Notes on a minibinder for a PfpI-family protease from Ignicoccus

Trp154 is the residue to look at first on this target, an intracellular protease of the PfpI family from Ignicoccus. It is a large aromatic side chain in a loop, and its neighbors differ sharply from it: Arg155 beside it is positively charged, and Asp158, just beyond in a helix, is negatively charged. A second helix supplies Tyr14, Val17, Val18 and Leu22, a mostly greasy strip, and Arg45 and Glu50 add one charge of each sign from a nearby loop. A binder here has to satisfy oily and charged neighbors at once.

Target sequence: MRAVILVGPMVDEYEVVVPYSLFKAYGFEVDIASFKAGEEVVGKRGVKLELVPNKSFSELKADEYDAVIIAGGYAPDKVRRDENVKRFVREMYEKGKLVLSICHGGWVLISAGVAKGKKVTGSKGIWDDLRNAGAEPVDEPLVIDGNVVSVKTWREFDHLIKNFDKVLKAIKGTSG

The binder is a minibinder of 63 residues. Its helix 1 and helix 2 are joined by a loop, and both helices can face the target.

Starting binder sequence: EEFDEFDEEFDDAREFLKRLKEMGPDDPLKRKAYRQVKKEFFKRMGRNKGFFFDDEDFEFFFR

This is the structural model for those sequences.
Amino acid sequence: MRAVILVGPMVDEYEVVVPYSLFKAYGFEVDIASFKAGEEVVGKRGVKLELVPNKSFSELKADEYDAVIIAGGYAPDKVRRDENVKRFVREMYEKGKLVLSICHGGWVLISAGVAKGKKVTGSKGIWDDLRNAGAEPVDEPLVIDGNVVSVKTWREFDHLIKNFDKVLKAIKGTSG
Amino acid sequence: EEFDEFDEEFDDAREFLKRLKEMGPDDPLKRKAYRQVKKEFFKRMGRNKGFFFDDEDFEFFFR
Repeated sequence: MRAVILVGPMVDEYEVVVPYSLFKAYGFEVDIASFKAGEEVVGKRGVKLELVPNKSFSELKADEYDAVIIAGGYAPDKVRRDENVKRFVREMYEKGKLVLSICHGGWVLISAGVAKGKKVTGSKGIWDDLRNAGAEPVDEPLVIDGNVVSVKTWREFDHLIKNFDKVLKAIKGTSG
Repeated sequence: EEFDEFDEEFDDAREFLKRLKEMGPDDPLKRKAYRQVKKEFFKRMGRNKGFFFDDEDFEFFFR
């Protein structure tokens, strides 16, 4: 099984390294994708992300992945604008594959057109945007709505870890 | 970005690591993920300043 984590400038480093470690521990091959492959990314804490992107957004193909993870921080504000990202995330959603959104990652859900009608959590800073896009922001650490899963921030990753078996059930085409 | 974000983040990270420690591994894969998460947090947070949990505490109890 393969997963890809979407990153960009000012990404929350914890929201990359934790999902990377978790998916790897469950046997996934995990790619890191950004605007350019091979180019180091500086996170929101001013530190270079040690996981250097090995994919560009332009080469992502939904048929090659079982999960997409949208790391937060400020990166989603730029990542959401990329036409390849919007297409890839929408196709992942439409194919019933796991779409996991963390913190501000919900901005990408909105831009890809997959937030409407969904229960989503994330940073409170995006809740008005989620609501205005037709989603229902939910004040829970972890929300599973079909193949769209969301986590408030890295601070609530204990809930993601504890319930990861339930999260992975979305990958088997079992949309709740 | 706020001036007090570092202090709040440090306290939040301590609380999160405490919850991870209390959660404990209930299977080998969750234990592996937990160790990796702890290692990454310590690499970025704990060694430079105000380290709350030392490596001995985590390694001893979670090996």

Structures and outcomes alike are computed, not measured: each effect reported here rests on how a structure prediction model scores the interface. For the starting design the model finds no placement on the target that it trusts, so the first contacts cannot be described. Each step below is compared with the baseline, meaning the best design so far.

The first step is the substitution Glu9Arg, in helix 1 of the binder. It replaces a negative side chain with a longer, positive one, and what Glu9 touches is not yet known. Predicted binding is weakened relative to the baseline, so Glu9 stays. Arg9 has no trusted placement either, so the contacts offer no explanation. A possible factor is charge, since the site includes the target's Arg45 and Arg155, which would repel another arginine nearby.

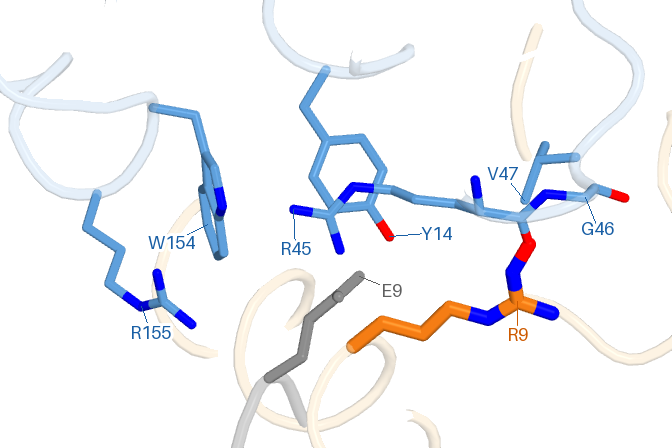
Close-up of Glu9Arg, with the old side chain in gray, the new one in orange and target residues including Arg45, Trp154 and Arg155 in blue. In every panel, a dashed line is a polar contact in that particular model; the text counts only contacts that most of the models share.

The next step joins three substitutions, Asp12Glu/Arg44Ile/Asn48Leu, the first in helix 1 and the others in helix 2. The old residues still have no dependable contacts to list. The triple variant is predicted to bind the target better, and it becomes the baseline. A trusted pose now appears. Glu12 packs against the target's Arg155 and forms a salt bridge with it, Ile44 rests on Glu13, Tyr14 and Val17, and Leu48 lies against Arg45. Oily side chains probably suit the greasy part of this surface better than Arg44 and Asn48 did, but the three changes came together and none can be credited alone.

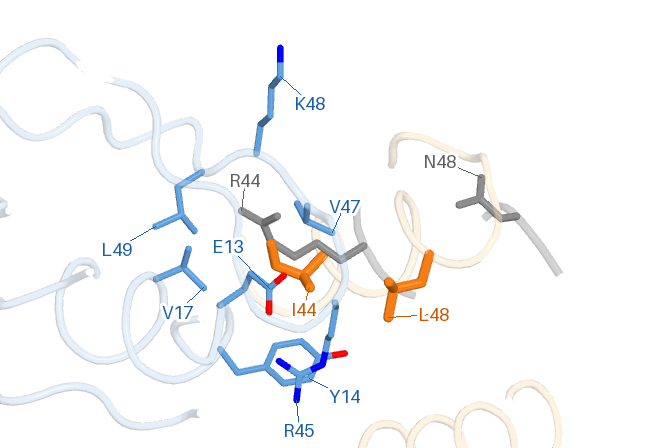
Close-up of Arg44Ile and Asn48Leu beside the target's Glu13, Tyr14, Val17 and Arg45.

Met23Leu comes next, in the loop between the helices. Met23 packs against the target's Asp158 and Lys162. The model output for Met23Leu is essentially unaltered predicted binding, and the baseline keeps Met23. Leu23 still touches Asp158 but not Lys162, and the binder's Leu20 loses its contact with Ile161. Both side chains are oily and similar in size, which may be why so little changes.

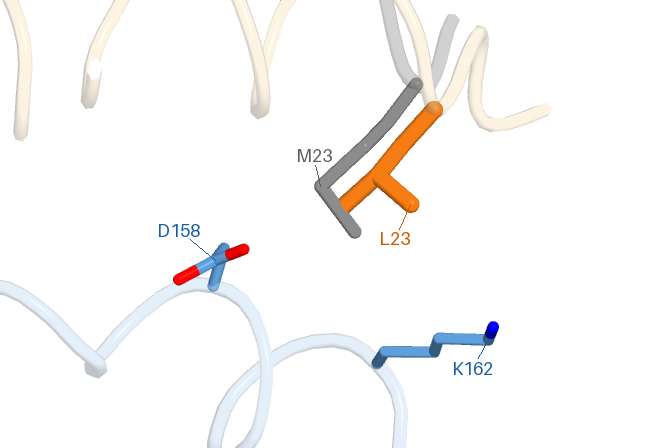
Close-up of Met23Leu beside the target's Asp158 and Lys162.

The following step returns to position 9 with Glu9Asp, which keeps the negative charge on a shorter side chain. Glu9 packs against the target's Arg45 and Trp154 and forms a salt bridge with Arg45. Under Glu9Asp, predicted binding to the target is better, and Asp9 is carried forward. The salt bridge to Arg45 survives. Asp9 gives up Trp154, which the binder's Glu12 now touches, and Lys30 gains a contact with Lys162 while Leu20 loses Ile161. Keeping the charge opposite Arg45 is probably important, though the contacts do not show why the shorter acid does better.

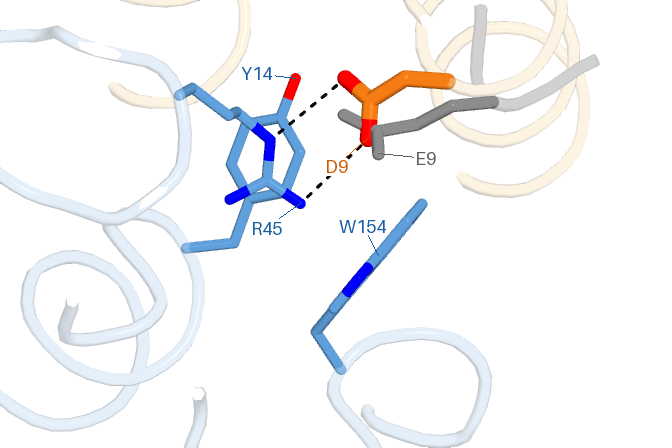
Close-up of Glu9Asp beside the target's Tyr14, Arg45 and Trp154.

Phe16Leu trades an aromatic ring for a smaller oily side chain in helix 1. Phe16 packs against the target's Trp154, Phe157 and Asp158. With Phe16Leu, the hold of the binder on the target is predicted to tighten, and Leu16 joins the baseline. Leu16 touches the same three residues. Elsewhere in the binder, Phe6 gains Arg45, Arg19 gains packing on Asp158, and Leu20 gains Ile161. The smaller side chain may let its neighbors settle closer while staying oily.

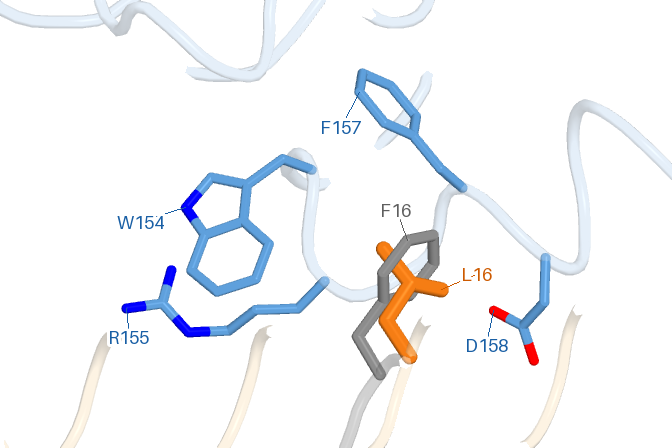
Close-up of Phe16Leu beside the target's Trp154, Phe157 and Asp158.

Lys30Arg, at the start of helix 2, exchanges one positive side chain for a bulkier one. Lys30 hydrogen-bonds to the target's Tyr26 and packs against Lys162. The Lys30Arg variant shows poorer predicted binding, so Lys30 remains. Arg30 hydrogen-bonds to the backbone of Lys162 instead, the bond to Tyr26 is gone, and the binder's Ala33 loses Leu22. Since the charge is the same, the difference more likely comes from size and shape.

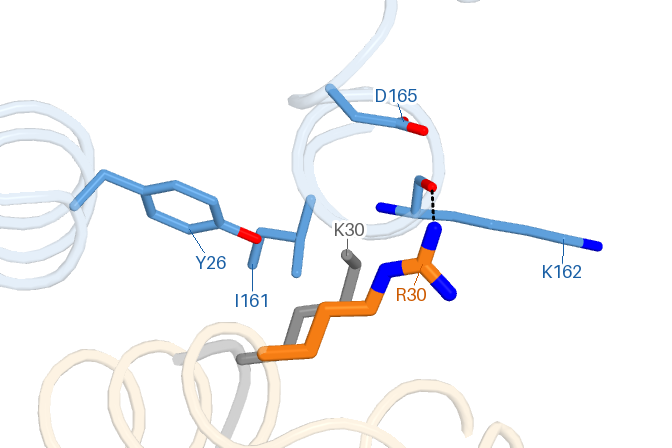
Close-up of Lys30Arg beside the target's Tyr26, Lys162 and Asp165.

Another triple follows, Ala13Lys/Glu40Tyr/Leu48His. Ala13 packs against the target's Tyr14 and Trp154. Glu40 packs on Val17 but sits near Glu50, a like charge. Leu48 lies on Arg45 and Val47. Predicted binding is weakened relative to the baseline, and by a wide margin, so all three old residues stay. The model no longer trusts any placement, which leaves no new contacts to read. Lysine and histidine are more polar than the residues they replace, which may hurt, but the three effects cannot be separated.

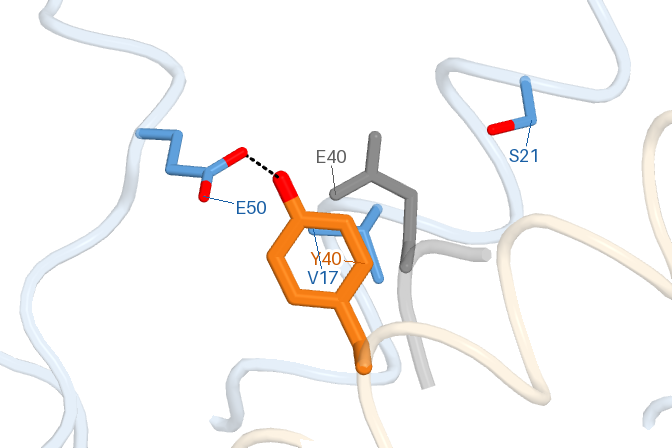
Close-up of Glu40Tyr beside the target's Val17, Ser21 and Glu50.

Arg19Glu reverses a charge in helix 1. Arg19 forms a salt bridge with the target's Asp158, packs against it, and hydrogen-bonds to the backbone of Arg155. The Arg19Glu variant is predicted to bind the target far worse, and Arg19 is kept. No trusted pose remains. The likely reason is plain electrostatics: a glutamate here would face Asp158 with the same negative charge.

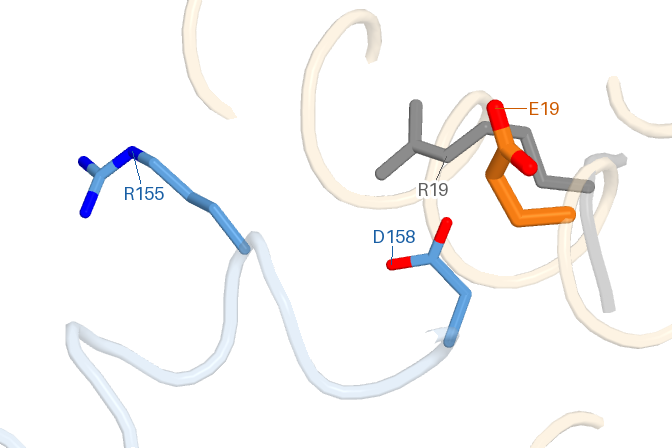
Close-up of Arg19Glu, laid onto the earlier design's pose, beside the target's Arg155 and Asp158.

Leu16Asn tests the position that earlier went from phenylalanine to leucine. Leu16 packs against the target's Trp154, Phe157 and Asp158. The model output for Leu16Asn is severely impaired predicted binding, and the baseline stays as it was. The pose is lost again. Asparagine is polar, so it probably makes a poor partner for the two aromatic residues, whereas the two oily side chains tried here both held a pose.

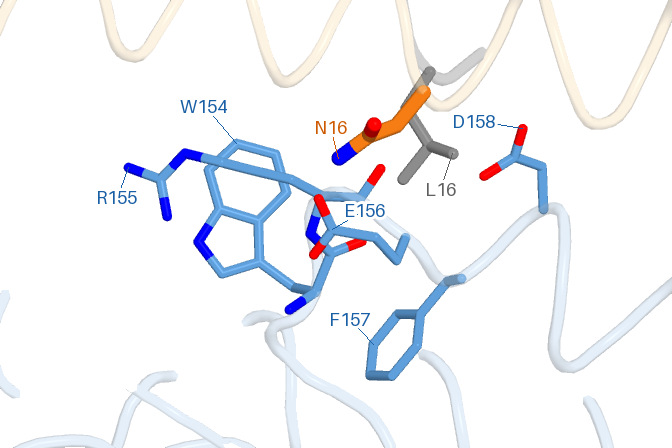
Close-up of Leu16Asn, laid onto the earlier design's pose, beside the target's Trp154, Phe157 and Asp158.

Phe41Met, in helix 2, swaps a rigid ring for a flexible oily chain. Phe41 packs against the target's Tyr14 and Val18. Under Phe41Met, predicted binding to the target is better, and Met41 enters the baseline. Met41 touches the same two residues, and the one listed change elsewhere is a loss, between the binder's Phe6 and Arg45. The contacts therefore do not explain the gain; a more flexible side chain may simply fit better.

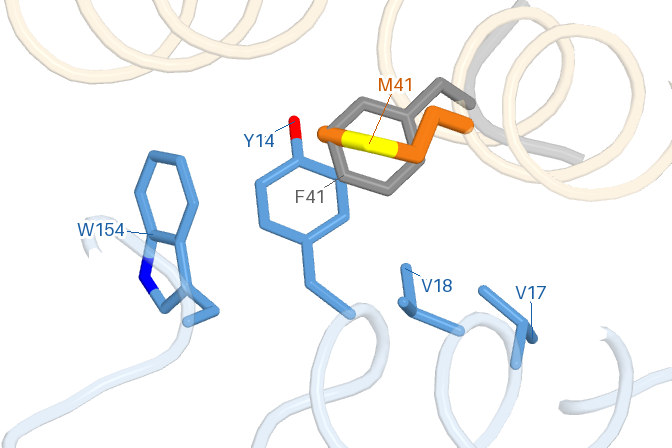
Close-up of Phe41Met beside the target's Tyr14, Val18 and Trp154.

Glu40Asn removes a negative charge from helix 2. Glu40 packs on the target's Val17 and lies close to Glu50, so its charge looks like a liability. With Glu40Asn, however, the hold of the binder on the target is predicted to loosen, and Glu40 stays. Asn40 still packs on Val17 and even adds a hydrogen bond to Ser21. The contacts do not account for the loss, a reminder that relieving a like-charge pair is not a sure improvement.

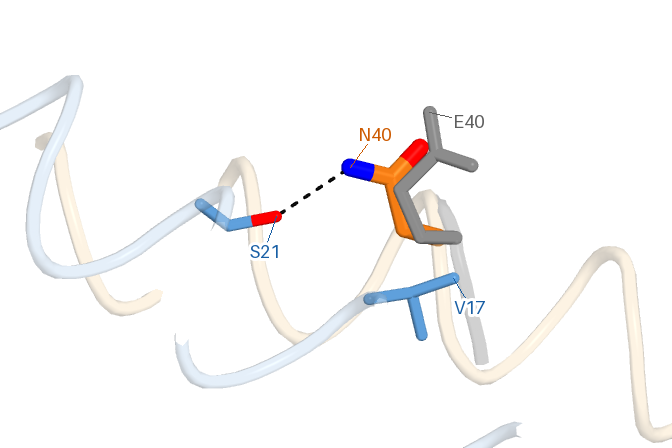
Close-up of Glu40Asn beside the target's Val17 and Ser21.

The next step combines Arg19Val/Lys32Phe/Arg47Tyr. Arg19 holds the target's Asp158 and the backbone of Arg155 as before, Lys32 packs on Ala25, and Arg47 packs on Val47 and forms a salt bridge with Glu50. The triple variant shows much poorer predicted binding, and none of it is carried forward. No trusted pose survives. Three positive charges disappear, two of them paired with target acids, which probably contributes, though the share of each substitution is unknown.

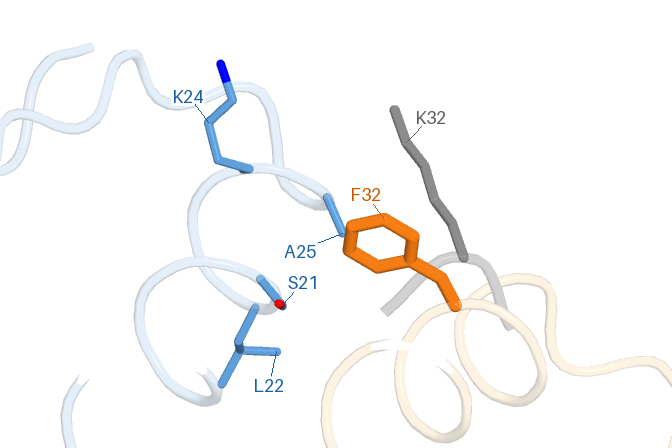
Close-up of Lys32Phe, laid onto the earlier design's pose, beside the target's Ser21, Leu22 and Ala25.

Met23Leu now returns, on a baseline that has since gained Asp9, Leu16 and Met41. Here Met23 packs only against the target's Lys162. This time predicted binding is improved relative to the baseline, and Leu23 is kept. Leu23 touches Asp158, Ile161 and Lys162, and the binder's Lys30 gains Ile161. The added oily contact with Ile161 probably helps. The same substitution made little difference earlier, so its value seems to depend on the surrounding design.

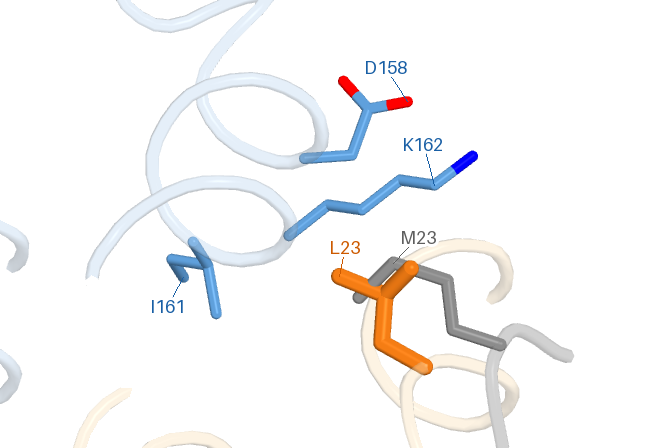
Close-up of Met23Leu on the later baseline, beside the target's Asp158, Ile161 and Lys162.

Val37Phe puts a large ring where helix 2 has a compact side chain. Val37 packs against the target's Val18. The Val37Phe variant is predicted to bind the target much worse, and Val37 stays. The pose is lost. Both residues are oily, so size is the likelier problem: there may be no room for a ring.

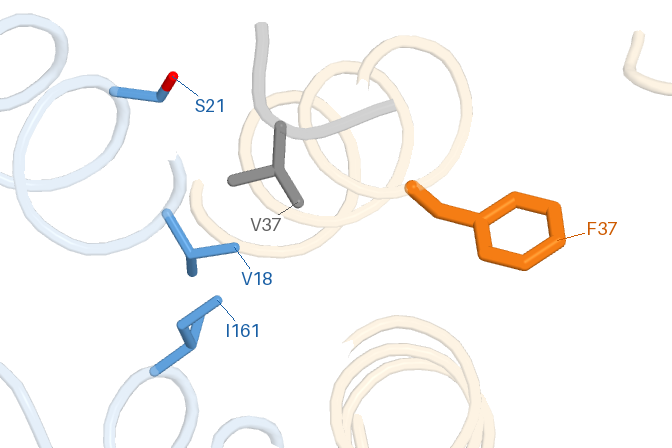
Close-up of Val37Phe, laid onto the earlier design's pose, beside the target's Val18, Ser21 and Ile161.

Tyr34Lys changes a helix 2 residue that has no steady contact with the target. The model output for Tyr34Lys is impaired predicted binding, so Tyr34 remains. Lys34 does reach the target's Ile161, while Val37 also gains Ile161 and Met41 gains Trp154. Against that, Leu23 loses Asp158 and Ile161, and Lys30 loses its hydrogen bond to Tyr26. The lost contacts may outweigh the new ones, since a charged lysine is not an ideal partner for an oily isoleucine.

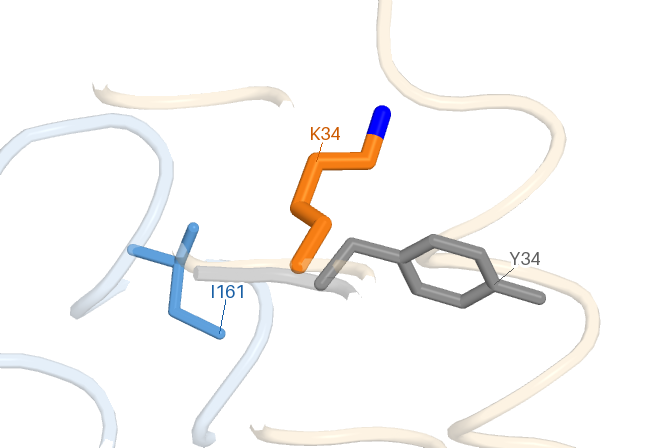
Close-up of Tyr34Lys beside the target's Ile161.

Arg19Tyr/Lys30Gly/Leu48Phe is another combined step. Arg19 keeps its links to the target's Asp158 and Arg155. Lys30 hydrogen-bonds to Tyr26, packs on Ile161 and Lys162, and forms a salt bridge with Asp165. Leu48 packs on Arg45. Under this triple, predicted binding to the target is far worse, and the baseline is unchanged. With no trusted pose, only the old contacts can guide us: two positive charges that pair with target acids are gone, a probable but unseparated cause.

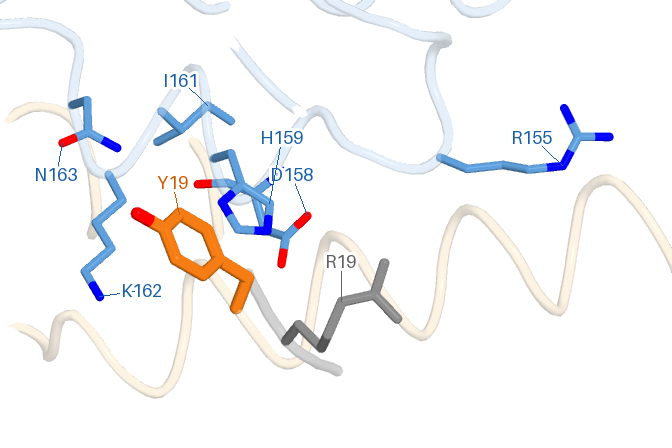
Close-up of Arg19Tyr, laid onto the earlier design's pose, beside the target's Arg155, Asp158 and Lys162.

Leu29Gly strips a side chain from the beginning of helix 2. Leu29 packs against the target's Tyr26. With Leu29Gly, the hold of the binder on the target is predicted to loosen greatly, and Leu29 stays. Gly29 makes only marginal contact with Tyr26. Val37 gains Ile161 and Met41 gains Trp154, but Leu23 loses Ile161, Lys30 loses its hydrogen bond to Tyr26, and Ala33 loses Leu22. Glycine has no side chain to cover the tyrosine, which likely explains much of the drop.

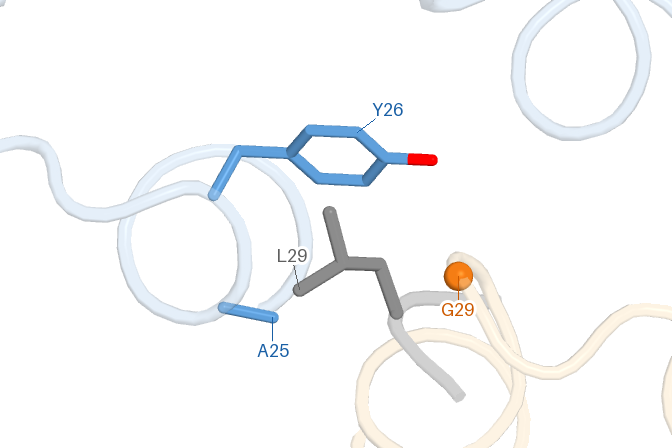
Close-up of Leu29Gly beside the target's Ala25 and Tyr26.

Ala33Val adds a little oily bulk in helix 2. Ala33 packs against the target's Leu22. The Ala33Val variant shows about the same predicted binding, and the baseline keeps Ala33. Val33 touches Leu22 and also Ile161, while Asp9 gains Tyr14 and Met41 gains Trp154. Lys30 loses its salt bridge with Asp165, and Asp27 is no longer close to that same acid. Gains and losses may roughly cancel.

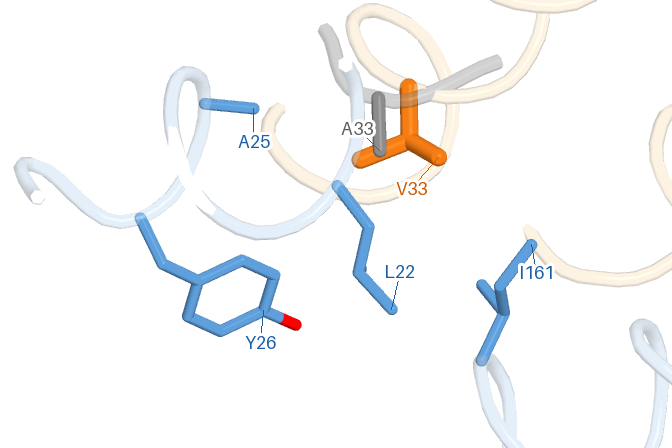
Close-up of Ala33Val beside the target's Leu22, Tyr26 and Ile161.

The overall best is therefore the baseline with Leu23, which carries Glu9Asp, Asp12Glu, Phe16Leu, Met23Leu, Phe41Met, Arg44Ile and Asn48Leu. It is predicted to bind far better than the start, with a pose the model trusts.

Final binder sequence: EEFDEFDEDFDEARELLKRLKELGPDDPLKRKAYRQVKKEMFKIMGRLKGFFFDDEDFEFFFR

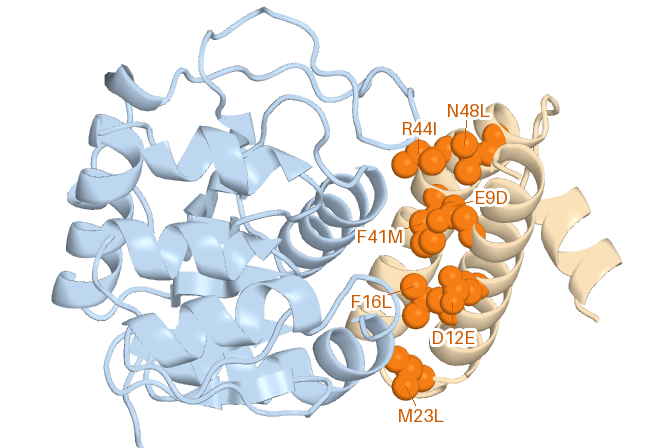
The whole final complex, with the target in pale blue, the binder in pale orange and the side chains that differ from the start as orange spheres.

What does this target want from a binder? On helix 1, the predictions favor charges that oppose the target's own. An acid at position 9 faces Arg45, with aspartate preferred to glutamate and arginine disfavored. Glu12 pairs with Arg155, though it was only tested in company. Arg19 pairs with Asp158, and every variant that replaced it fell far behind; only the glutamate swap shows this on its own. Between these charges, position 16 needs an oily side chain against Trp154 and Phe157, with leucine ahead of phenylalanine and asparagine very poor.

In the loop and on helix 2, the predictions favor leucine at 23, at least in the later design, and leucine at 29 to cover Tyr26. Lysine at 30 does better than arginine. Position 37 favors valine over phenylalanine, position 41 favors methionine over phenylalanine, and position 33 accepts alanine or valine about equally. Ile44 and Leu48 give oily cover to the Tyr14 and Arg45 region, but their separate worth is untested.

The things to avoid are like charges facing Asp158, polar side chains against the aromatic pair, and large rings where helix 2 runs close to the target. Two cautions remain. Glu40 is better kept than changed to asparagine, despite its nearness to Glu50, and Tyr34 is better kept than changed to lysine, despite touching nothing steadily. A contact list is a guide to this surface, not a full account of it.